Interviewer: The target is 5'-deoxynucleotidase from Azotobacter: MITFVTDRRPGEPCIIQGHEQAPLVIKTMEGDELLRLAPTQPWTHERLVSLPLQELLGEALEGGADAYLGEQWVGSTEV

The starting nanobody, numbered sequentially, is: DVQLVESGGGLVQPGGSLRLSCAASESLSDDDNIAWYRQGPGEQRELVAVIIFGVIPYYADSVKGRFTISRDNAKNMVYLLMSNLRPEDTAVYYCNRLSSDPWGQGTQVTVSS

Backbone model:
Amino acid sequence: MITFVTDRRPGEPCIIQGHEQAPLVIKTMEGDELLRLAPTQPWTHERLVSLPLQELLGEALEGGADAYLGEQWVGSTEV
Amino acid sequence: DVQLVESGGGLVQPGGSLRLSCAASESLSDDDNIAWYRQGPGEQRELVAVIIFGVIPYYADSVKGRFTISRDNAKNMVYLLMSNLRPEDTAVYYCNRLSSDPWGQGTQVTVSS
Repeated sequence: MITFVTDRRPGEPCIIQGHEQAPLVIKTMEGDELLRLAPTQPWTHERLVSLPLQELLGEALEGGADAYLGEQWVGSTEV
Repeated sequence: DVQLVESGGGLVQPGGSLRLSCAASESLSDDDNIAWYRQGPGEQRELVAVIIFGVIPYYADSVKGRFTISRDNAKNMVYLLMSNLRPEDTAVYYCNRLSSDPWGQGTQVTVSS
């Protein structure tokens, strides 16, 4: 399961800022691209955590994976 | 609970086209991720396509470029347009939420000469 570190916290900048229109990219720890989703509306923490990634990727996530908005790291299976 | 009912299956020749329909009993929200699955003879059910947040399509590699998923919110319908059909596309097709909801009866698609 991918855990996104994109939640807005009081007094802290949101890691999504500036990357809301970038594609979501899921890569294995070896760097292989598992998934690429172009947004139709700007990404938010709520939309990211609502994605059915476990259902879509299941077994492919077993070796670990990282999530990016474009090149900005936004989460992983290992947090 | 939203009920989802499949229709539009039939017998088609290879290279043909067919549109499946998934009728929802009530309005679908943007948070509903509606998917088409299929199960061929002696095979496990597999994901074919999903429409995420009502707008983002995602396809299995075996159907990319041939199948198109779409949603009509005014009619509470999700469609699967299947083009360039092959015998290996023969299956019972199901629509469901991407979560583990109960399965409907499905609709049979048979691609044969």

Designer: All structures and changes in binding here are computed, and none is confirmed by measurement.

Interviewer: The first step is the binder edit L98W, in CDR3. What does the leucine touch?

Designer: That is unknown, because the starting design has no reliable placement on the target. The edit ranks worse, and the bulkier tryptophan leaves the placement unresolved.

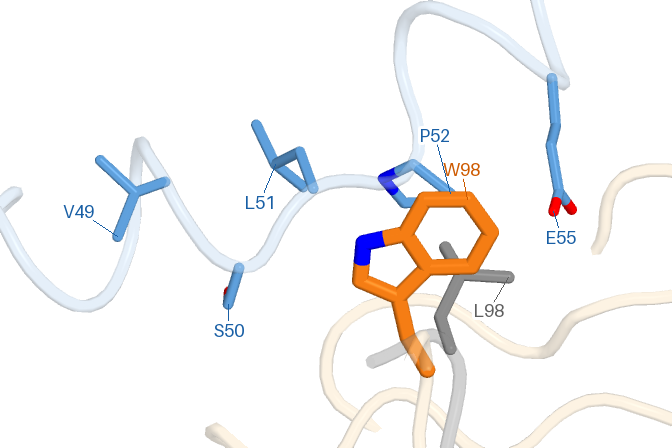
L98W near target L51, P52 and E55, with the old binder overlaid on the new pose (old side chain gray, new orange, target residues blue). Each close-up shows one of several predicted models, with close polar atoms joined by dashes; the description keeps to bonds found in a majority of the models.

Interviewer: What about N33F+Y58R, in CDR1 and CDR2?

Designer: Neither original residue has known partners. Predicted binding is weaker. Adding an aromatic ring and a positive charge yields no dependable pose, so the starting design stays the running best.

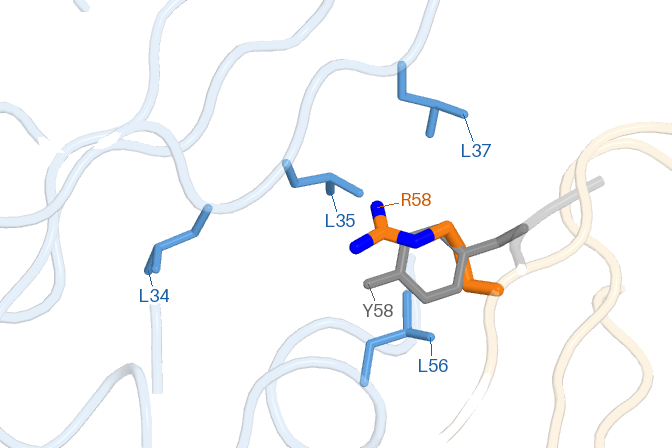
Y58R with target L34, L35, L37 and L56.

Interviewer: And F53L+Y58R, which removes two aromatic rings from CDR2?

Designer: What those rings touch is uncertain. The pair is disfavored by the calculation, with no trustworthy contacts to explain why.

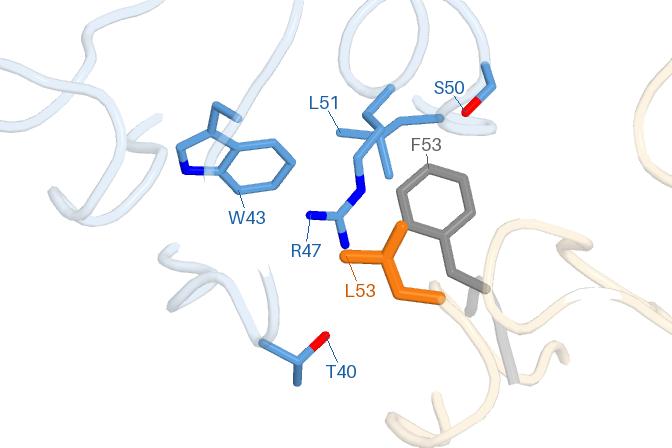
F53L with target W43, R47 and L51.

Interviewer: V55P+L98G restricts the CDR2 backbone and frees that of CDR3. How does it fare?

Designer: It replaces two hydrophobic residues with no established contacts, and comes out behind in the prediction. The binder still finds no definite position.

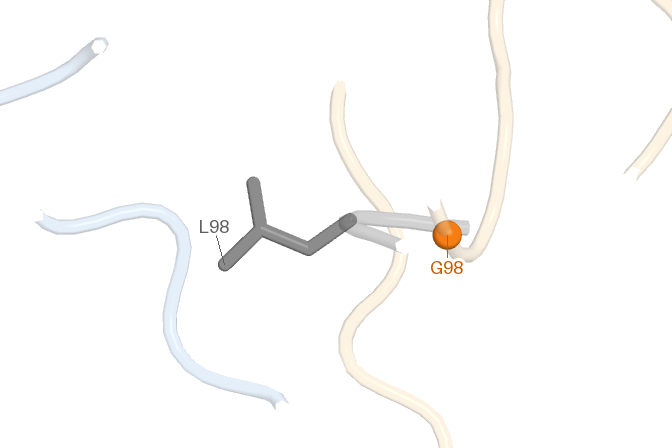
L98G, with the old binder overlaid on the new pose and no target residue close enough to draw.

Interviewer: What if CDR2 takes two positive charges, with V55R+Y58R?

Designer: From the same unplaced start, predicted affinity decreases. Every pair containing Y58R has lost ground, though none separates the arginine from its companion edit.

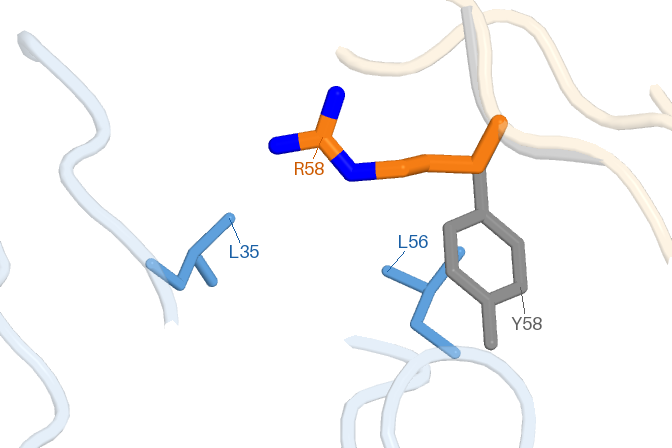
Y58R near target L35 and L56, with the old binder overlaid on the new pose.

Interviewer: And Y58F alone?

Designer: This removes only a hydroxyl, whose partner, if any, is unknown. It ranks worse, and the pose remains too uncertain to blame a lost hydrogen bond.

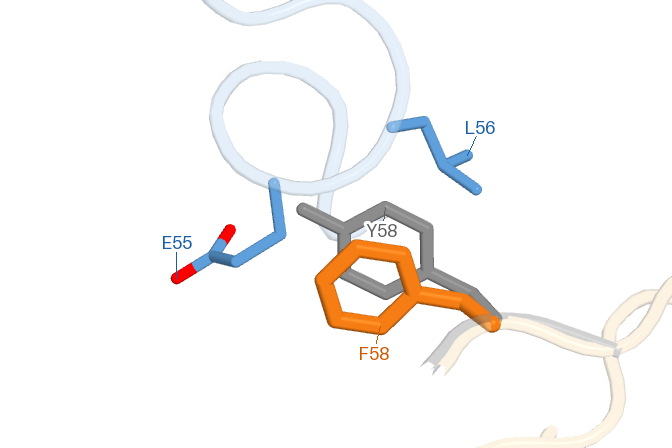
Y58F near target E55 and L56, with the old binder overlaid on the new pose.

Interviewer: What does V50I+F53W do?

Designer: It enlarges two hydrophobic CDR2 residues whose neighbors on the target are unclear. The calculation disfavors it, and the extra bulk brings no convincing fit.

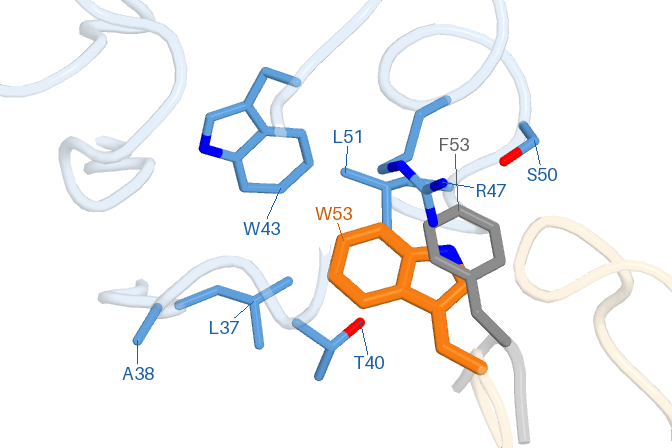
F53W with target T40, W43, R47 and L51.

Interviewer: How about smaller side chains, with N33G+Y58L?

Designer: An amide and a phenol go, neither with an assignable contact. Predicted binding weakens, and where the binder sits stays open.

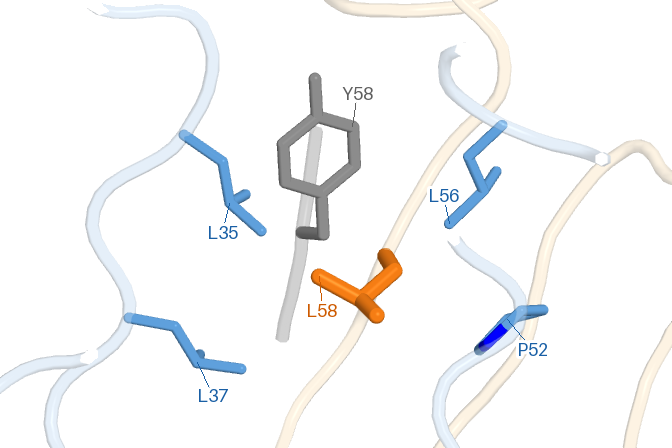
Y58L with target L35, L37, P52 and L56.

Interviewer: And I52N+Y58W?

Designer: That makes one CDR2 position polar and enlarges another, again without known partners. The variant comes out behind in the prediction and offers no interface to interpret.

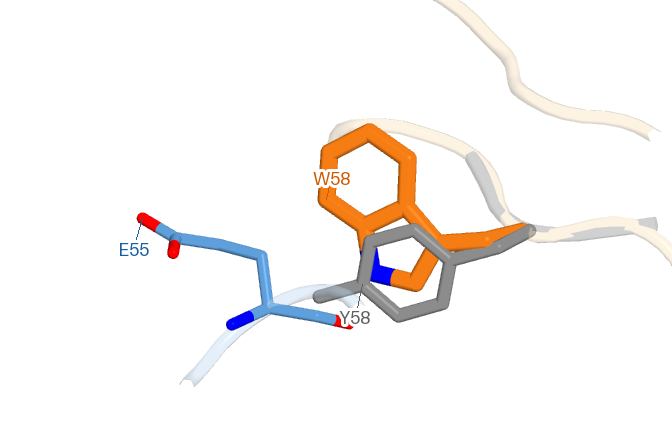
Y58W near target E55, with the old binder overlaid on the new pose.

Interviewer: I52V+I56L is a conservative pair in CDR2. What happens?

Designer: Neither isoleucine can be placed against the target. Even this modest reshaping ranks worse, for no visible reason, and the start remains the running best.

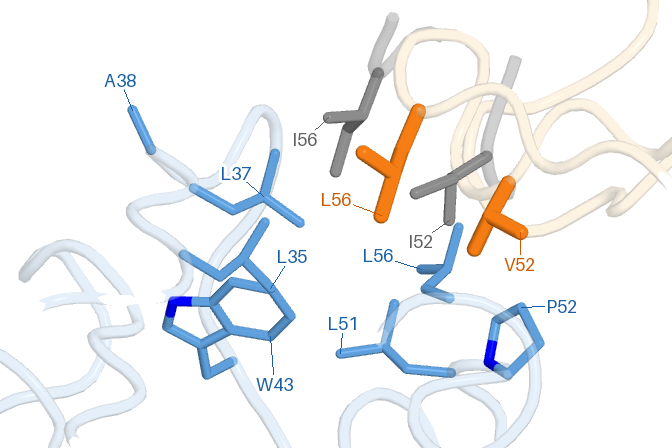
I52V+I56L with target L35, L37, W43, L51 and P52.

Interviewer: What about D31I, in CDR1?

Designer: The aspartate, part of an acidic run, has no defined contacts. Predicted affinity increases, and D31I becomes the running best. A credible pose emerges, with I31 resting against target E46. An aspartate there would probably repel that glutamate, whereas isoleucine can lie along its carbon chain.

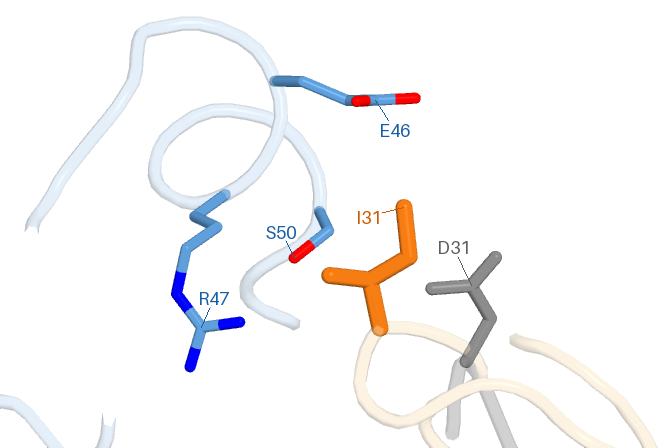
D31I with target E46, R47 and S50.

Interviewer: On that background, what does S99G do in CDR3?

Designer: The serine makes no lasting contact with the target, and the ranking is essentially unchanged. Glycine makes none either, which likely explains the indifference. S99 stays.

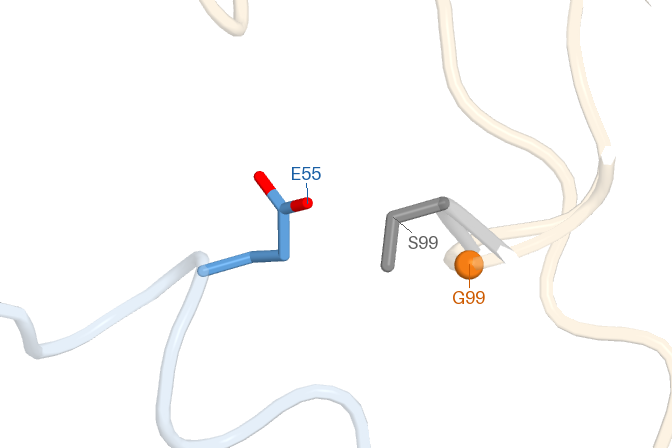
S99G with target E55.

Interviewer: And D30M+F53W, across CDR1 and CDR2?

Designer: Binder D30 hydrogen-bonds to target Q41 and forms a salt bridge with R47, on a helix. Binder F53 lies against target W43, R47 and L51. Predicted binding is weaker, and the pose becomes unreliable, so both edits are dropped. Methionine cannot keep the salt bridge and tryptophan may crowd the site, but either could be responsible.

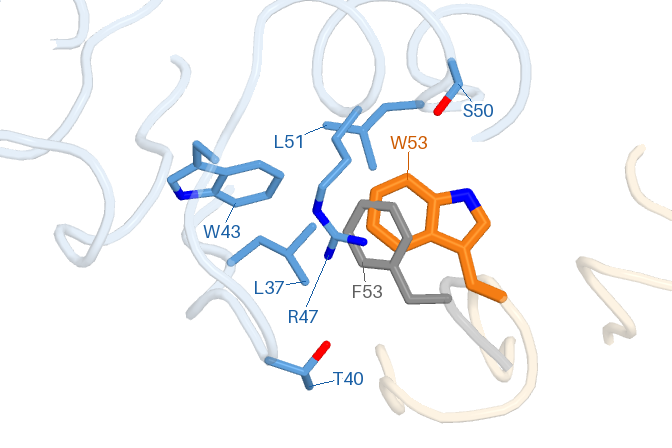
F53W with target T40, W43, R47 and L51.

Interviewer: What about D32P+I56A, in the same two loops?

Designer: Binder D32 has no persistent partner, while I56 leans on target L37 and T40. The pair is favored by the calculation and joins the running best. The pose shifts: binder A56 forms a backbone-to-backbone hydrogen bond with target A38, and binder G54 forms them with T40 and Q41. The D30 bonds and the I31 contact disappear, and P32 stays off the interface. Alanine may let the backbones approach, or proline may steady CDR1; this step cannot separate the two.

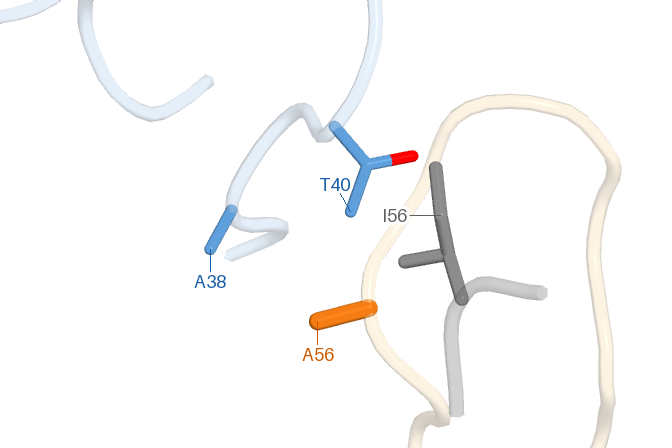
I56A near target A38 and T40, with the old binder overlaid on the new pose.

Interviewer: How does F53L+Y58Q fare in CDR2?

Designer: Binder F53 now has a backbone hydrogen bond to target R47, and Y58 covers target L35 and L37. The pair comes out ahead in the prediction and is carried forward. L53 only grazes R47, and Q58 keeps just L37, so their contacts do not explain the gain. F53L was part of a losing pair earlier, which suggests that its companion edit or the background matters.

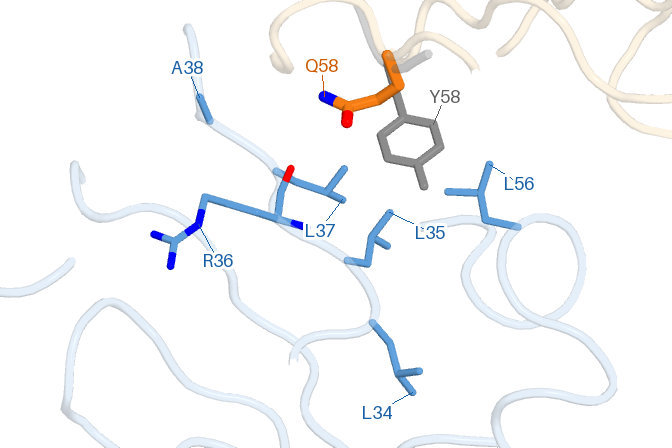
Y58Q with target L35, R36 and L37.

Interviewer: And V55W, in that same loop?

Designer: Binder V55 nestles against target L37 and W43, with a backbone hydrogen bond to T40. Predicted affinity decreases sharply, no reliable pose survives, and valine stays. Tryptophan is probably too large to fit while the backbones remain paired.

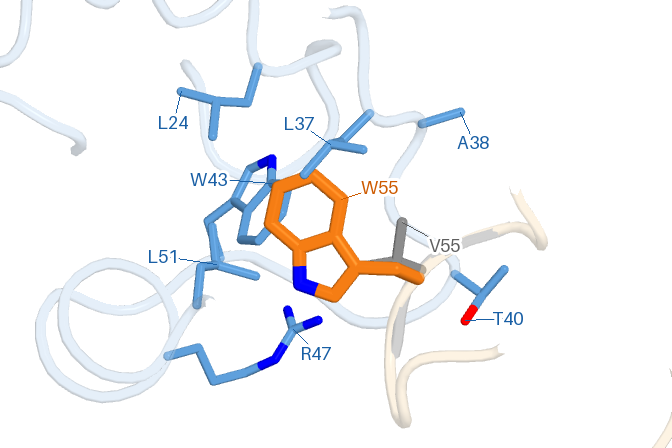
V55W overlaid on the earlier design's pose, with target L37, T40, W43 and R47.

Interviewer: Which design is best overall?

Designer: The one carrying D31I+D32P+F53L+I56A+Y58Q. It ranks far better than the start, with moderate confidence in its predicted interface. Its sequence is: DVQLVESGGGLVQPGGSLRLSCAASESLSDIPNIAWYRQGPGEQRELVAVIILGVAPQYADSVKGRFTISRDNAKNMVYLLMSNLRPEDTAVYYCNRLSSDPWGQGTQVTVSS

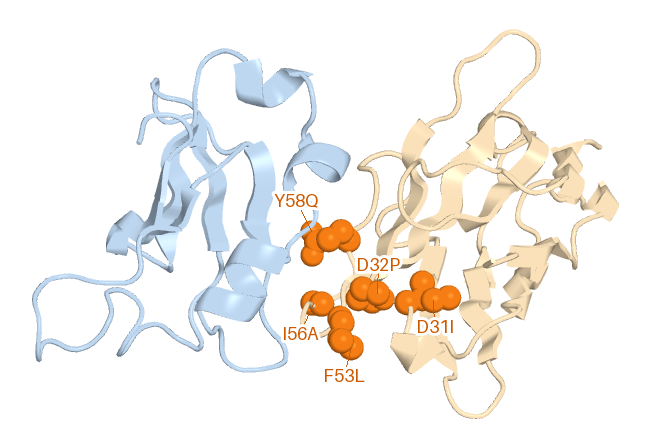
The whole final complex, with the target pale blue, the binder pale orange and side chains that differ from the start as orange spheres.

Interviewer: What does this target want from a binder?

Designer: The predictions favor a CDR2 that lies close along the target loop following the L37 strand. Binder G54, V55 and A56 hydrogen-bond through their backbones, collectively reaching target A38, T40, Q41 and R47. That seems to suit small side chains at 54 and 56, and a compact hydrophobic one at 55, against target L37 and W43. Binder Q58 also touches L37, while binder N33, I52 and L98 gather around target P52, with L98 reaching E55. Those residues offer moderately sized packing surfaces, though none is shown to be optimal.

The calculation also prefers isoleucine to aspartate at binder position 31, although that contact is absent from the final pose. Above all, it disfavors tryptophan at 55. Tryptophan at 53 or 98 and arginine at 58 also appear only in losing variants, but that evidence is weaker, coming from paired edits or uncertain poses.